Engineer: The target is the cell division protein ZapA from Seleniivibrio: MPVYEHKVNINGLQYPLVTDRDKEFVDRVTEMLQNRMNEIKSKINVLDTQKLAVMAALTISAQYLDLKEAAEAADAILDDLLRKSDK
The starting nanobody is: QVQLQESGGGLVQAGGSLRLSCAVSGSLSNLYLVGWYRQAPGKQREFVASINIGGSTYYRDSVKGRFTISRDNAKNTVYLQMNSLKPEDTAVYYCNAMSGPIVIKNSPDLYWGQGTQVTVSS

Co-folded model of the target and the binder:
């Protein structure tokens, strides 16, 4: 895909993004980030956008590591099952 | 920290072939998208071809079927094989890369090479 520029609003600020992905993908990524930032704001009184963004990034990073570990555990189970089926 | 160096340009007669190389300093496997653009004198720079980290390719309509983009992660190099060259393919060809699927405009995650000249004589 050729690259396109998209302007998005995240927590009240405009960002000019460049991507080869379509608008639907960009909107989903942007919405996911904004929703996490909103969730944090609903639980604690954080007005600093930089702190809010770091907290959202930490949550997403932890969720990624959890998914990665779960995928690795599933692969190990499959490898073990395949090894036993060869006997 | 990532640098792109094009090579393989030159003078070729119409109907001929050239293979351009884009050598990546650092790891090519860490780049999301690598592509080729070209700029002829007096014209705007235009997209030619791209290949993403998953190996999916995309081509400008006018080069589709004649040009092939490929990547070799072991050599940290992206290639553009150009066959059935036409005089209208004459341009400076630039390698371009993005380090992620979404980057901010004018950020350091968007890279350009210095360009290599391709000249196709009739």
Where do they meet?

Analyst: The binder's CDR3 runs along the target's P16 to T19 strand and reaches helix residues F25 and V29. CDR1 meets target D20, while CDR2 and the framework cover target M1 and P2. Numbering is sequential along each chain, and substitutions are always the binder's. Every structure and outcome here is a prediction, with no measured affinity behind it.

Engineer: What about Y to F at position 32, L to N at 33, Y to R at 58 and V to I at 103?

Analyst: That mutant is far inferior by the score, with no reliable pose. Y32 loses the hydroxyl that probably bonds to target D20, but four substitutions share the blame.

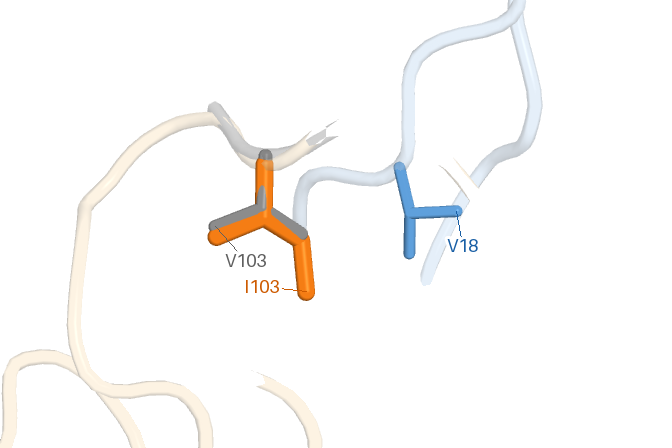
V to I at 103 beside target V18, with old side chains gray, new ones orange and target residues blue. Only one of the repeated predictions is pictured each time, with dashes for its possible hydrogen bonds; only those that persist from model to model count as bonds in the text.

Engineer: M to G at position 98, with I to E at 102?

Analyst: A much poorer predicted binder, and its placement is uncertain. M98 lay against target V3 and V18, and I102 against target L17, F25 and V29. Glycine and a charge plausibly suit neither greasy patch.

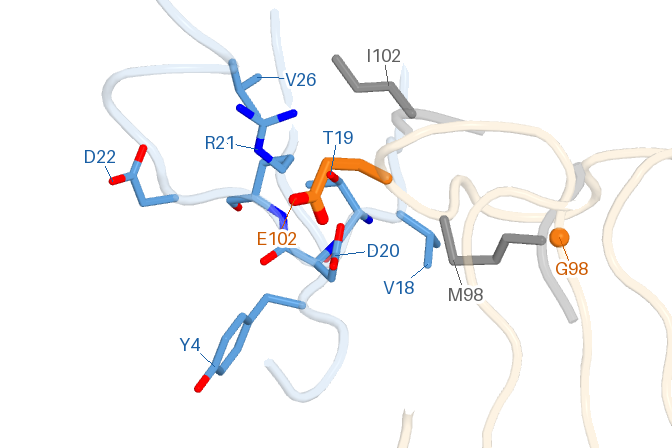
The substitutions at 98 and 102, overlaid on the earlier pose near target V18 to D22.

Engineer: Y to N at position 32 and K to L at 105?

Analyst: Inferior by the score, without a dependable pose. Leucine cannot reproduce K105's salt bridge to target E5, and asparagine offers target D20 less surface.

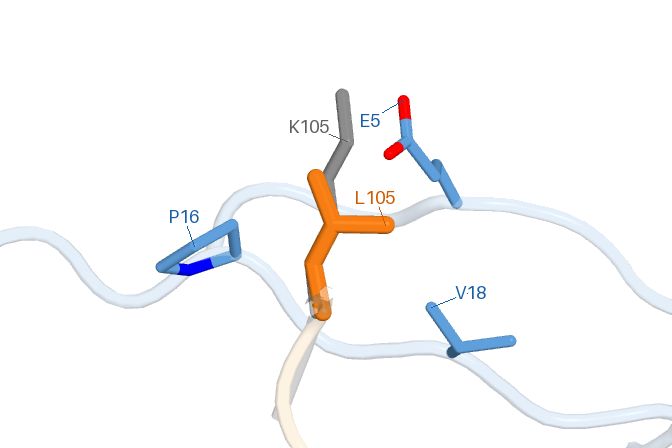
K to L at 105, with target E5, P16 and V18.

Engineer: Y to D at position 58, M to L at 98, I to Q at 104 and K to R at 105?

Analyst: Far inferior by the score. Aspartate may suit target M1 and P2 less than a ring does, but no trustworthy pose shows the cause.

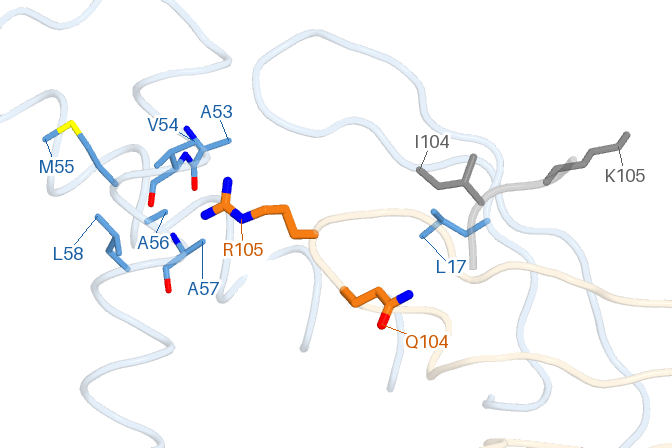
The substitutions at 104 and 105, overlaid on the earlier pose near target L17 and A53 to L58.

Engineer: I to F at position 104 and P to G at 108?

Analyst: Level by the score, so the start remains the incumbent. F104 rests on target Y15 and L17, where isoleucine only grazed the strand, yet brings no net gain.

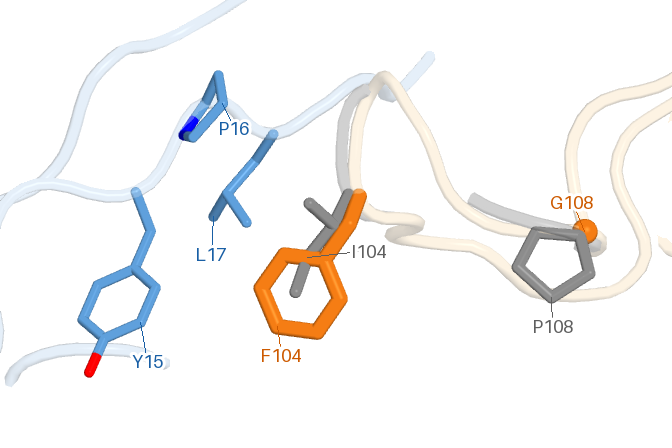
The substitutions at 104 and 108, with target Y15, P16 and L17.

Engineer: Y to K at position 32 and V to Y at 103?

Analyst: This is a poorer predicted binder, with no settled pose. V103 paired backbones with target V18, and a bulky ring might disturb that fit.

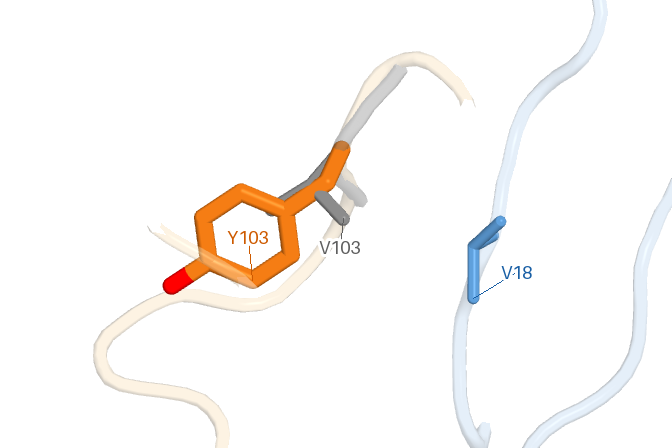
V to Y at 103, beside target V18.

Engineer: N to R at position 52 and P to A at 101?

Analyst: Superior by the score, making it the incumbent. Where asparagine had no steady contact, R52 forms a salt bridge with target D20, though near the like-charged target R21. A101 keeps the backbone hydrogen bond to target T19. The bridge may help, but neither substitution is isolated.

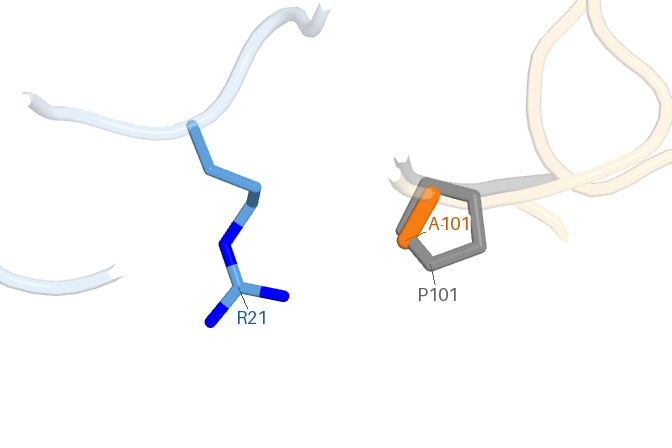
P to A at 101, near target R21.

Engineer: Y to R at position 32 and R to I at 52?

Analyst: The mutant is a poorer predicted binder. The salt bridge to target D20 moves from 52 to 32, apparently not making up for the tyrosine's hydrogen bond and packing.

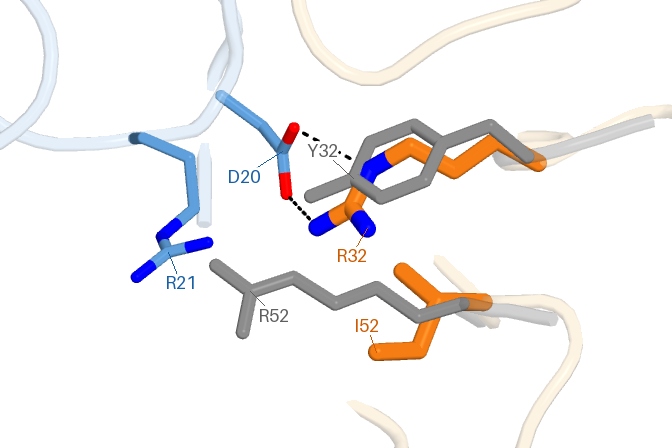
The substitutions at 32 and 52, with target D20 and R21.

Engineer: R to K at position 52 and I to M at 102?

Analyst: By the score, inferior. Lysine keeps the bridge, while methionine trades target F25 for V26, suggesting that isoleucine's branched shape fits better.

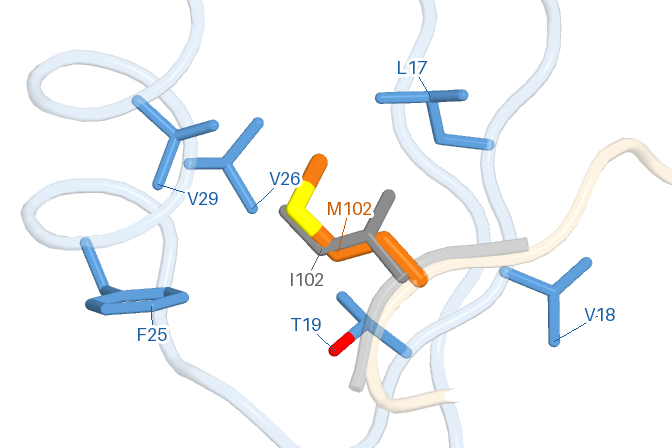
I to M at 102, among target L17, F25, V26 and V29.

Engineer: L to Y at position 33, M to L at 98, D to E at 109 and L to F at 110?

Analyst: A better predicted binder, and all four carry forward. Y33 still touches target D20, adding target V3 and a hydrogen bond to target M1's backbone. L98 trades target V18 for T19, F110 newly covers target V3 and V18, and E109 makes no lasting contact. Broader nonpolar coverage is a likely reason.

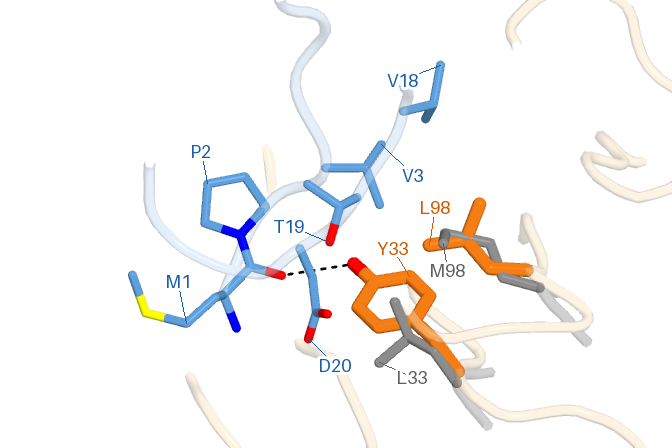
The substitutions at 33 and 98, with target M1 to V3 and V18 to D20.

Engineer: I to T at position 102 and F to Y at 110?

Analyst: It is inferior by the score. Y110 keeps its contacts, but the smaller, polar T102 retains only target F25, probably underfilling that patch.

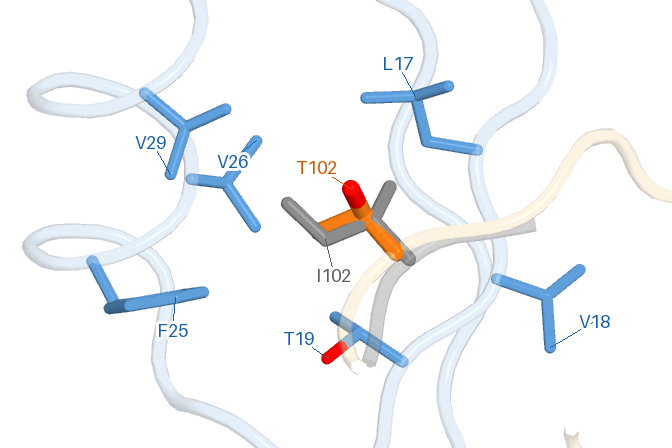
I to T at 102, near target L17, F25 and V29.

Engineer: Y to R at position 32 and I to W at 102?

Analyst: A far poorer predicted binder, lacking a credible pose. Tryptophan may be too large, and Y32's hydrogen bonds to target D20 and R21 are given up.

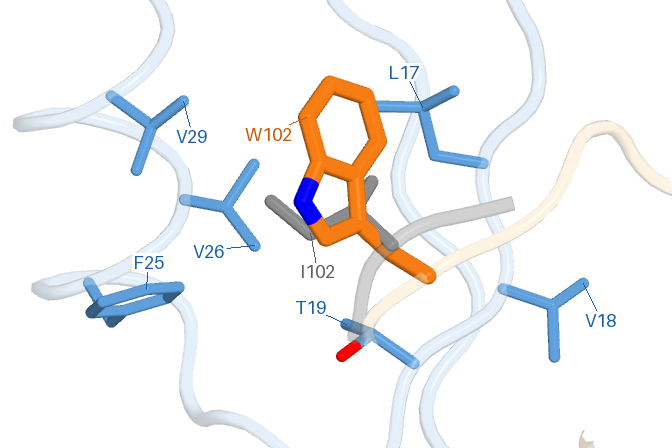
I to W at 102, near target L17, F25 and V29.

Engineer: Y to A at position 32 and R to N at 52?

Analyst: Inferior by the score. A32 has no stable contact and N52 only brushes target D20, leaving that aspartate without two partners.

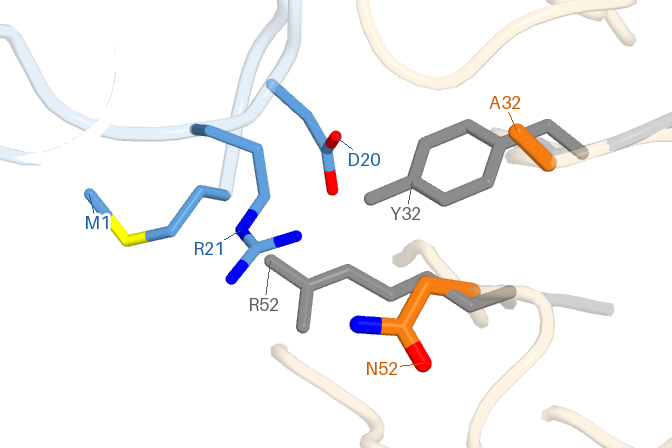
The substitutions at 32 and 52, with target M1, D20 and R21.

Engineer: N to D at position 106 and P to G at 108?

Analyst: This mutant is superior by the score and becomes the incumbent. Neither position holds the target steadily, before or after. L98 gains target V18, perhaps through loop adjustment, but the contacts explain little.

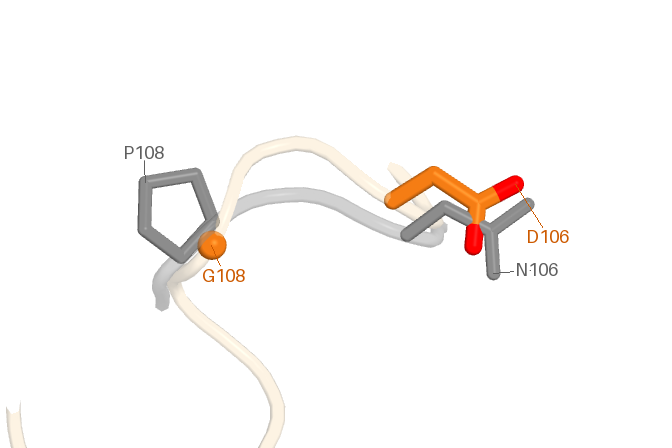
The substitutions at 106 and 108, with no target residue close enough to draw.

Engineer: Y to F at position 58 and A to P at 101?

Analyst: An equivalent predicted binder, so the incumbent stays. F58 still rests on target M1, and proline keeps the backbone bond to target T19.

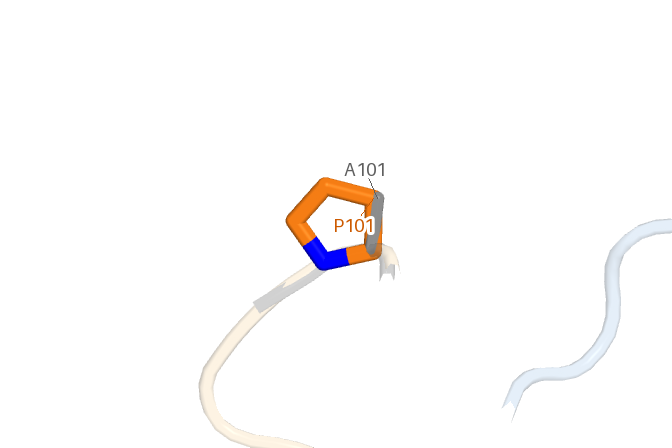
A to P at 101, with no target residue close enough to draw.

Engineer: R to N at position 52 and K to R at 105?

Analyst: About even by the score, and not kept. R105 preserves lysine's contacts, including the bridge to target E5. The bridge to target D20 disappears without net cost, casting doubt on its importance.

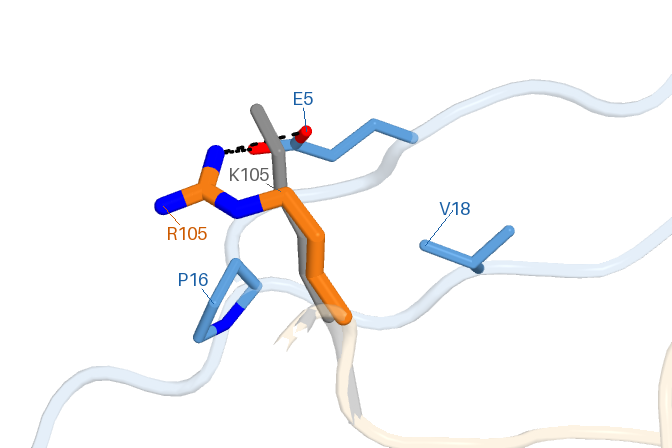
K to R at 105, with target E5, P16 and V18.

Engineer: N to S at position 30, Y to L at 33, I to R at 104 and K to R at 105?

Analyst: Far inferior by the score. L33 loses target M1 and V3, and R104 only skims target Y15, where isoleucine had settled. Those losses seem likelier causes than S30, which lacks steady contact, or R105, which keeps its bridge.

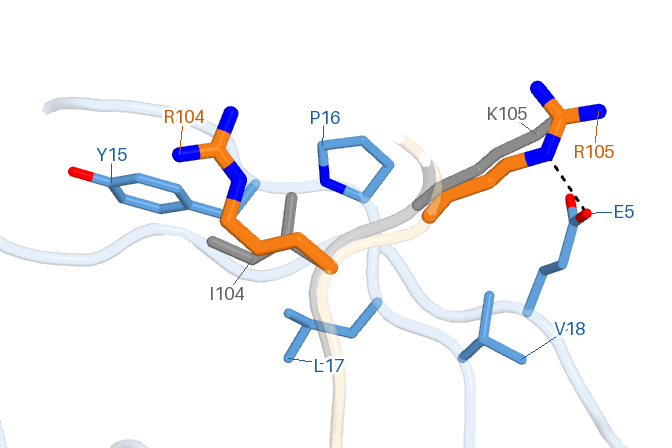
The substitutions at 104 and 105, with target E5 and Y15 to V18.

Engineer: I to F at position 104 and K to W at 105?

Analyst: A much poorer predicted binder. W105 still holds target P16 but loses target E5 and V18. Since F104 was tolerated earlier, tryptophan is the likelier cause.

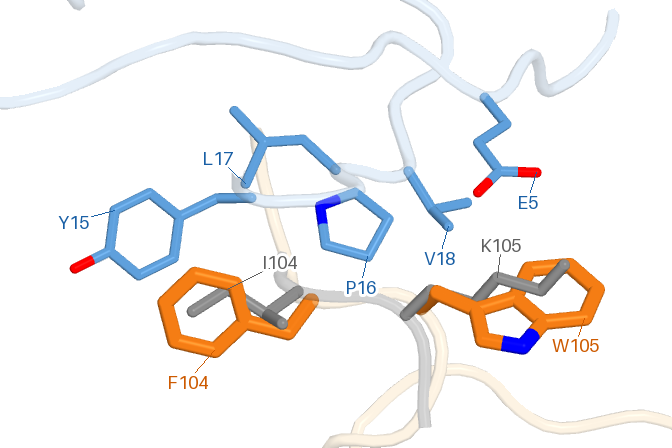
The substitutions at 104 and 105, with target E5 and Y15 to V18.

Engineer: Which design is best overall?

Analyst: The incumbent carrying Y33, R52, L98, A101, D106, G108, E109 and F110. It is a far better predicted binder than the start, with a moderately confident interface: QVQLQESGGGLVQAGGSLRLSCAVSGSLSNLYYVGWYRQAPGKQREFVASIRIGGSTYYRDSVKGRFTISRDNAKNTVYLQMNSLKPEDTAVYYCNALSGAIVIKDSGEFYWGQGTQVTVSS

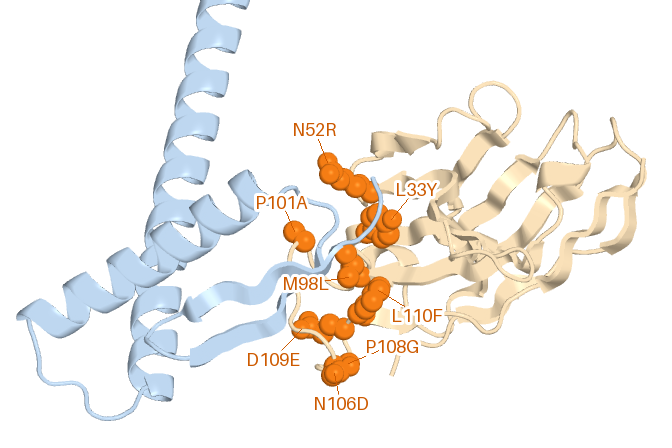
The final complex, with target pale blue, binder pale orange and substituted side chains as orange spheres.

Engineer: What does this target want?

Analyst: The predictions favor a CDR3 whose backbone at 101, 103 and 105 bonds to the target strand. They favor isoleucine at 102 against target L17 and the helix, compact valine at 103, a nonpolar residue at 104, and a long positive side chain at 105 for target E5. Y33, L98 and F110 cover target V3 and its neighbors, and aromatics at 37, 47 and 58 cover target M1 and P2. Y32 suits target D20, while R52 looks optional.

They disfavor replacing Y32, resizing I102 or making it polar, putting polar residues at 104, and removing the charge at 105. Substitutions always came in groups, so each preference is an inference.